A helical minibinder for Serratia YdgT

The starting design is an 84-residue minibinder that lays its second and third helices against the transcription modulator YdgT from Serratia. Every structure and effect described here comes from computational prediction rather than measurement.

Target sequence: MTDTFDYLMTFRKCSSLDSVEKVYDKLNYSIDNDIEISNMYRAADHRRAELVAGKLFDLGKVPKTLWAQVF

Starting binder: SEERERRLDELSRAFQEKGGLSKKHGRALALAILDVLEEAEGEENDDYIVNRMAHLIATATGAPPAEVREEFREVIEALEEVLQ

Along binder helix 2, K24 and R27 pair with target D32 and D34, A28 and L31 rest near target S38, and D35 and E39 meet target R42. The following loop brings E43 to target K64. On helix 3, Y48, N51, R52 and H55 gather around target W67, while L56, T59 and A60 cover target Y41. Residues belong to the binder unless assigned to the target, and each candidate is built on the best design so far, the working design.

1. The first candidate carries L31F, E39R and R52K, and its predicted binding is far weaker than the starting design's. No reliable pose emerges. E39 had formed a salt bridge with target R42, so arginine there plausibly turns attraction into repulsion. Phenylalanine may also crowd the spot L31 occupied against target D34, I35 and S38, but the replacements cannot be judged separately.

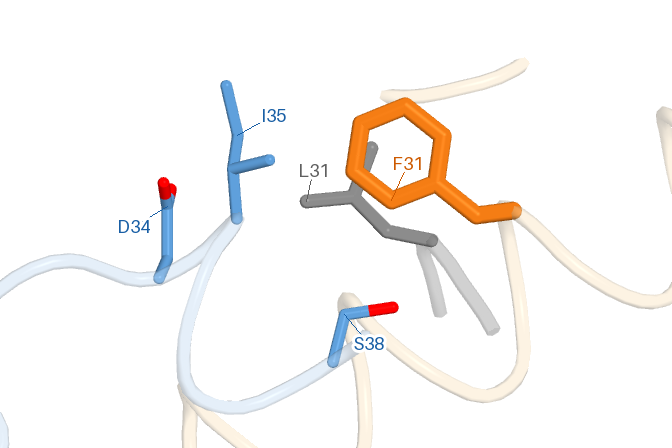
L31F laid onto the earlier pose, with the old side chain gray, the new one orange, and target D34, I35 and S38 blue. Dashes in these pictures mark polar contacts in a single prediction; some don't hold up in repeat predictions, and the text doesn't count them.

2. Carrying V50Y, the binder is expected to attach more firmly. Neither side chain makes lasting contact with the target from this helix 3 position, although A28 gains a contact with target Y41. The tyrosine may act indirectly, by adjusting how the binder's helices sit together. V50Y enters the working design.

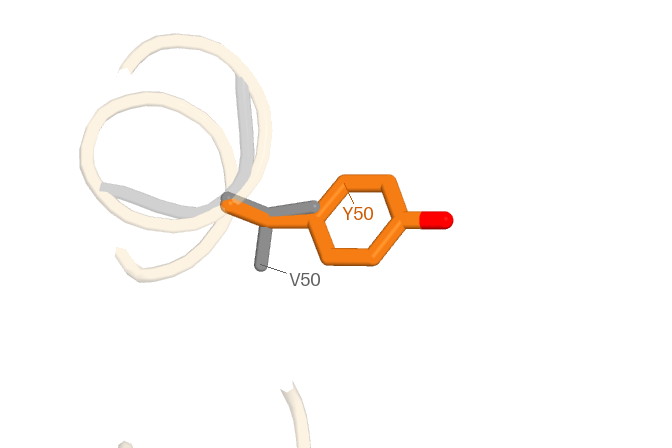
V50Y, with no target residue near enough to draw.

3. For K24E, H25E and H55L, the computed outcome is strongly negative, and the binder cannot be placed with confidence. K24 had paired with target D32, H25 had hydrogen-bonded to target N28, and H55 to the backbone of target W67 and Q69. Putting new carboxylates near the target's acidic D32 and D34 is a likely source of trouble. The working design stands.

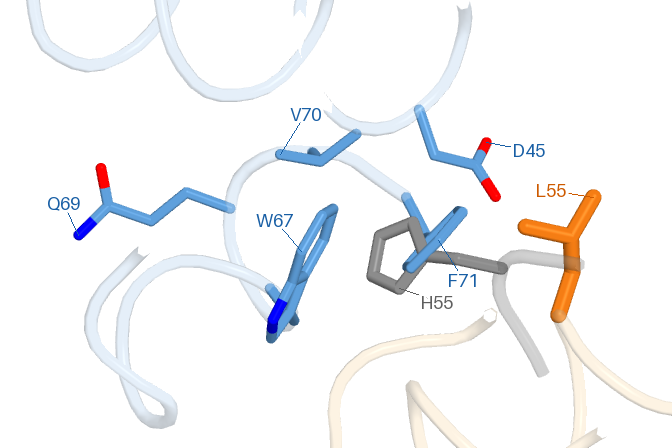
H55L with target D45, W67, Q69, V70 and F71.

4. With E5R alone, the binder is predicted to rank below the working design. Position 5, on helix 1, has no persistent target contact before or after, and the only contact change is added packing of D35 against target R42. That does not explain the decline, and the replacement is set aside.

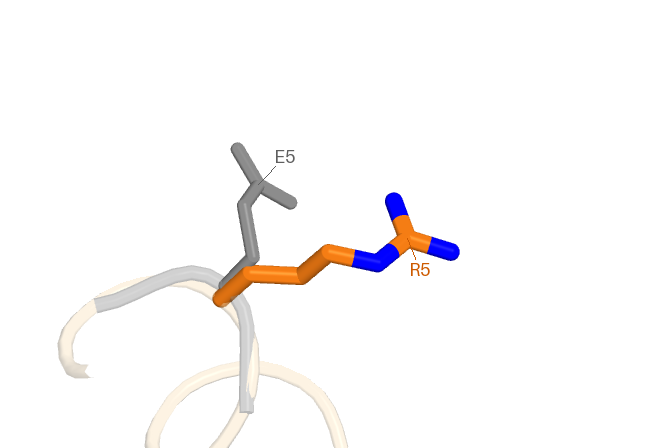
E5R, with no target residue within drawing range.

5. Together, K24R, H25E and H55L are a predicted setback. R24 still lies against target D32 but loses the salt bridge and the hydrogen bond to target I31's backbone. E25 only grazes the target, and L55 keeps hydrophobic packing without histidine's hydrogen bonds. Although discarded, this candidate fares less badly than candidate 3, which differs only at position 24, suggesting that this acidic patch prefers a positive partner to a negative one.

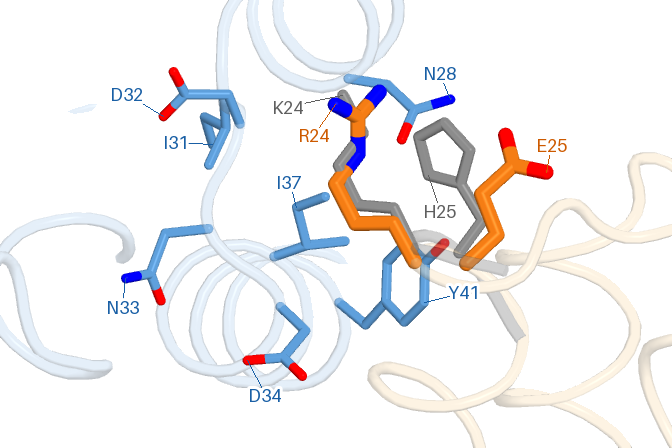
K24R and H25E with target N28, I31, D32, D34, I37 and Y41.

6. Set against the working design, E5R, A14I and P65I come out better in the prediction. On helix 4, P65 only brushed target V70, whereas isoleucine packs against it, a sensible hydrophobic pairing. Positions 5 and 14 stay off the interface. Since E5R alone was unfavorable, P65I is the tempting explanation, but an indirect contribution from A14I cannot be excluded. All three are carried forward.

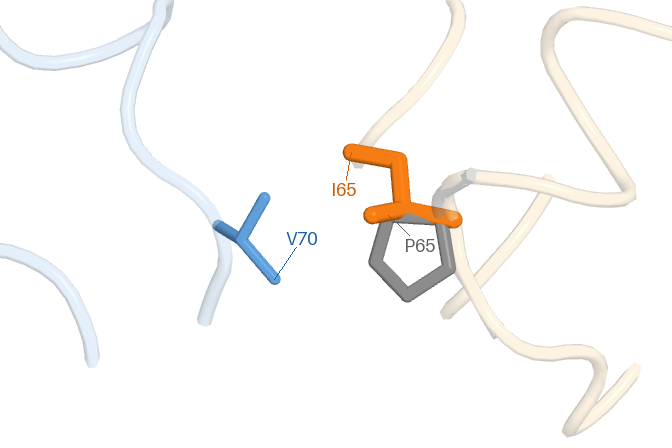
P65I beside target V70.

7. The candidate with A40N, D46R and R69L has modelled binding on par with the working design's. Positions 40 and 46 engage nothing steadily on the target, and leucine removes only R69's glancing contacts with target W67 and A68. So little changes at the interface that a tie is unsurprising. The set is not adopted.

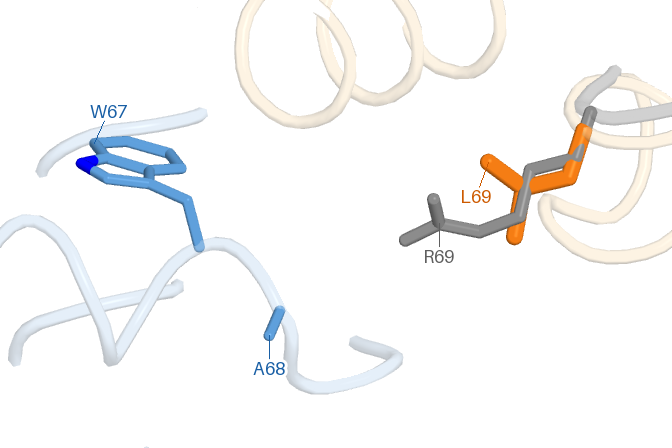
R69L with target W67 and A68.

8. Given A28K, D35E and Y48Q, the binder is expected to hold far less firmly, and no dependable pose is found. A28 had nestled among target D34, I37, S38 and Y41, where a lysine probably lacks room. D35E also lengthens a partner of target R42, and Y48Q removes the ring that lay against target K64 and W67. Any of these could contribute, and none is kept.

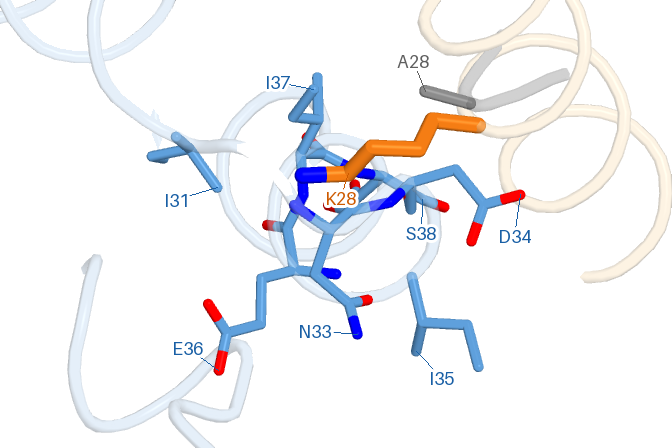
A28K laid onto the earlier pose, with target residues including D34, I37 and S38.

9. The computed effect of R27Y, L31A and H55Y is a large loss. Y27 still touches target D34 but cannot supply the salt bridge, and A31 gives up most of leucine's packing. Y55 lies against target R48 and F71, leaving target W67 and the backbone hydrogen bonds behind. New contacts from L29 and A32 to target Y41 apparently fail to compensate, and the candidate is dropped.

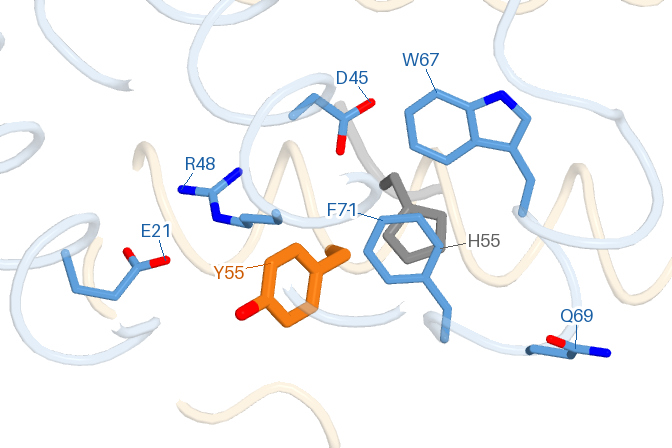
H55Y with target E21, D45, R48, W67, Q69 and F71.

10. With H25E, N51I and H55L, predicted binding falls below that of the working design, which stays in place. E25 hydrogen-bonds to target N28 but lacks histidine's packing against target I37. I51 and L55 both lie against target W67 and F71, while position 55 loses its bonds to the target backbone. The added hydrophobic contact seems not to repay these losses.

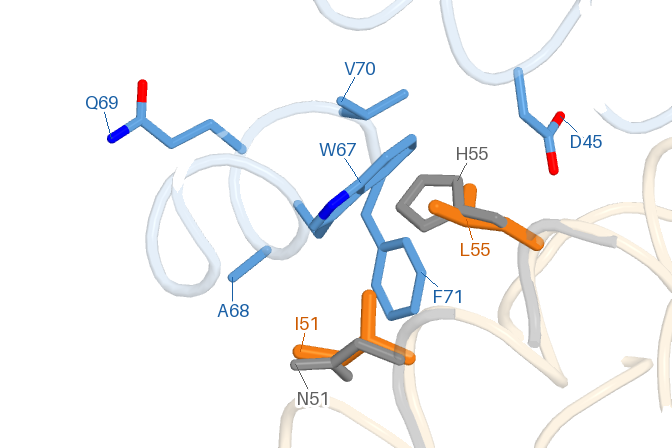
H55L and N51I with target D45, W67, A68, Q69, V70 and F71.

11. Introduced together, A40N, D46R and M53I are a predicted improvement. None contacts the target steadily. Helix 2 resettles around target S38, with A32 gaining packing there as L31's contact and the backbone hydrogen bonds from A28 and A32 disappear. These changes do not readily explain the gain. Candidate 7 hints at M53I, perhaps through internal packing, but its R69L clouds the comparison. All three join the working design.

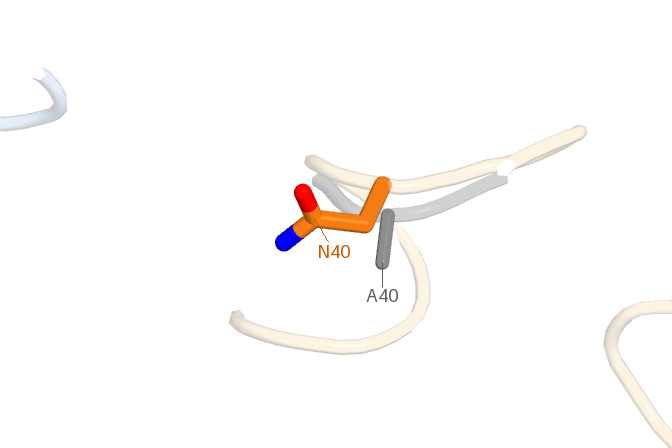
A40N, with no target residue close enough to show.

12. Compared with the working design, R27N, N51W and A60V are computed to be worse. N27 reduces the salt bridge with target D34 to a neutral hydrogen bond. The larger W51 and V60 find no new partners, and T59 loses its packing against target Y41, possibly displaced by the neighboring valine. The set is left behind.

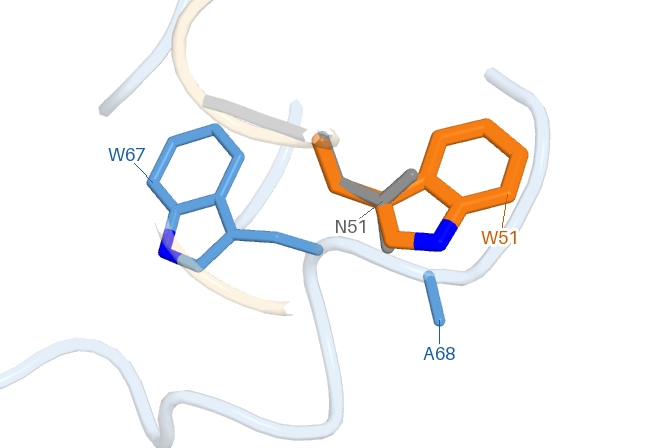
N51W with target W67 and A68.

13. The candidate bearing E43T, N45Y and R52K has much weaker predicted binding and is not retained. The loop loses its salt bridge to target K64, and K52 no longer reaches target W67. The pose shifts, taking the packing of A28 and A32 off target S38. R52 may be useful despite the like charge of nearby target R42, though its replacement is not isolated here.

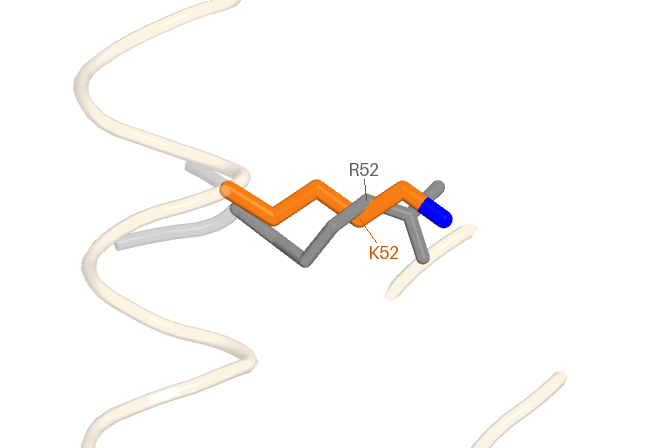
R52K, with the old binder laid onto the new pose and no target residue near enough to draw.

14. Carrying N45D, R46E and H55N, the binder is expected to attach about as firmly as before. Positions 45 and 46 remain peripheral. N55 preserves the hydrogen bond to target W67's backbone and the contact with target F71, which A58 and I65 now also touch. A compact polar side chain may therefore do much of histidine's job. The working design is unchanged.

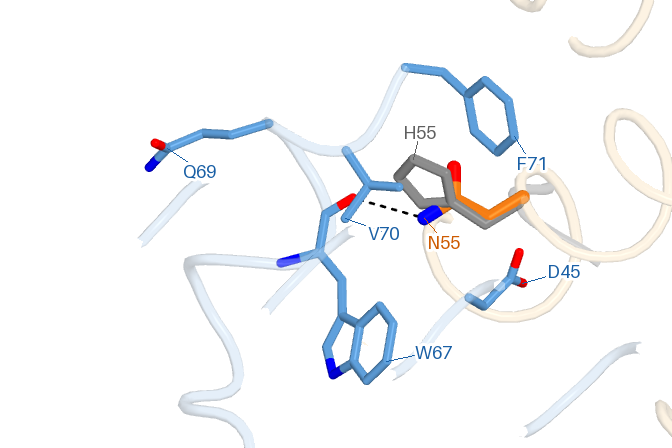
H55N with target D45, W67, Q69, V70 and F71.

15. For R46D, N51G and R69P, the computed outcome is essentially flat. Glycine gives up most of N51's packing, and H55 loses its hydrogen bonds to the target backbone and its contact with target F71. Meanwhile P69, Y50 and A54 make new contacts across target V70 and F71, which may offset those losses. The replacements are not taken forward.

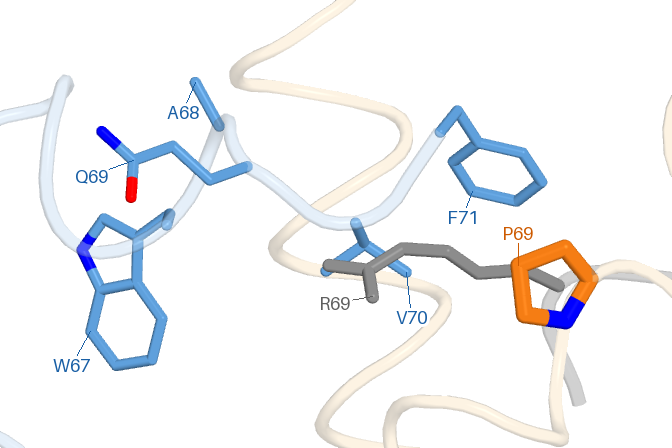
R69P with target W67, A68, Q69, V70 and F71.

16. With R27Y, L56Q and R69Y, the binder is predicted to rank far below the working design, without a trustworthy pose. R27Y removes the charge facing target D34, L56Q puts an amide where leucine lay against target Y41 and R42, and R69Y replaces a donor to target A68's backbone. The first two look the likelier causes, since position 69 changed without net cost in candidates 7 and 15. None is kept.

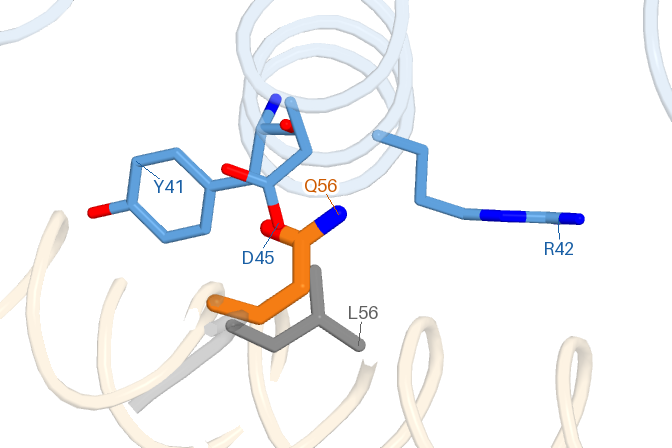
L56Q laid onto the earlier pose, with target Y41, R42 and D45.

17. On its own, L56D is a severe predicted setback, leaving no convincing placement for the binder. Leucine had packed against target Y41 and R42, with its backbone hydrogen-bonded to target D45. Aspartate presumably both removes that hydrophobic cover and buries a charge near the target's own carboxylate. Here the loss traces to a single position, and L56 stays.

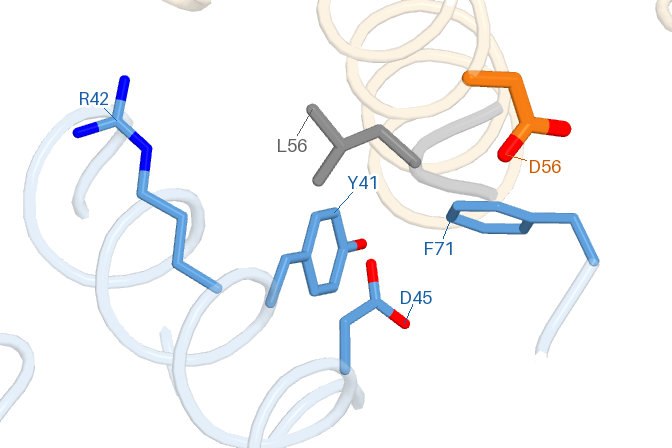
L56D with target Y41, R42, D45 and F71.

18. Against the working design, E43Y, I65V and R69W come out far worse in the prediction. Y43 touches target K64 but forms no salt bridge, the shorter V65 loses target V70, and W69 lacks the hydrogen bond to target A68. N51 also comes away from target W67. Together these losses plausibly loosen the hold on the target's C-terminal end, and the candidate is discarded.

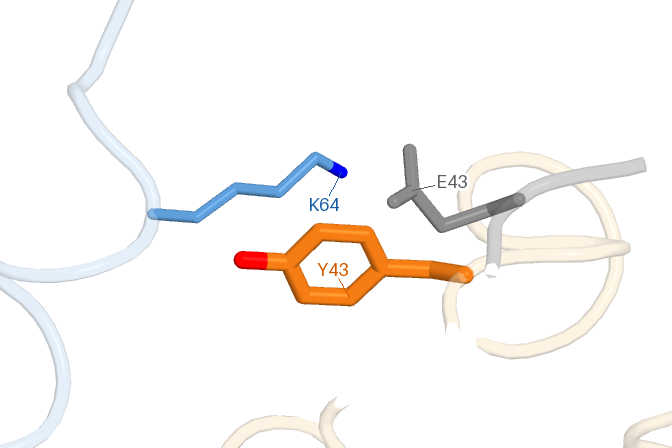
E43Y beside target K64.

The best design overall is candidate 11, which carries E5R, A14I, A40N, D46R, V50Y, M53I and P65I. Its predicted binding is far better than the starting design's, and its interface is modelled with confidence.

Final binder: SEERRRRLDELSRIFQEKGGLSKKHGRALALAILDVLEENEGEENRDYIYNRIAHLIATATGAPIAEVREEFREVIEALEEVLQ

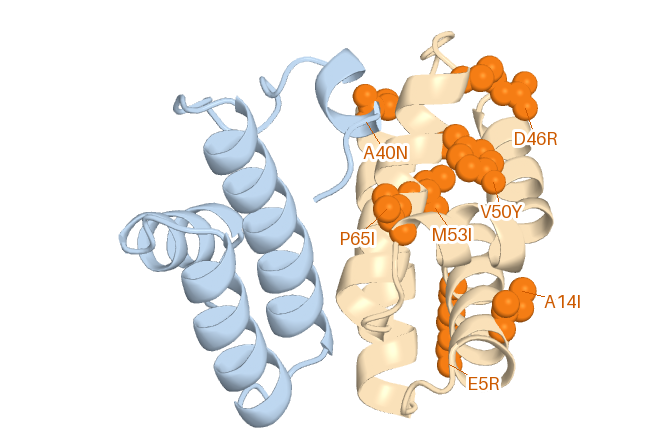
The final complex, with the target pale blue, the binder pale orange and side chains that differ from the start as orange spheres.

The predictions favor a binder with a hydrophobic center and matched charges around it. The clearest preference is for L56 against target Y41 and R42, with T59 and A60 alongside. Around that center, they favor positive K24 and R27 facing target D32 and D34, acidic D35 and E39 facing target R42, and E43 facing target K64. They also lean toward a small residue at 28, leucine at 31, histidine at 25, and Y48 and R52 beside target W67. Histidine or asparagine suits position 55, and isoleucine at 65 reaches target V70. Most of these preferences are inferred from grouped replacements, so they are less certain than the case of L56.

Positions outside the interface deserve attention too, as V50Y shows. At the interface itself, the predictions argue against placing an acid at 56 or 24, giving up the salt bridges, crowding position 28, or trading polar contacts for hydrophobic bulk on the assumption that more packing will make up the difference.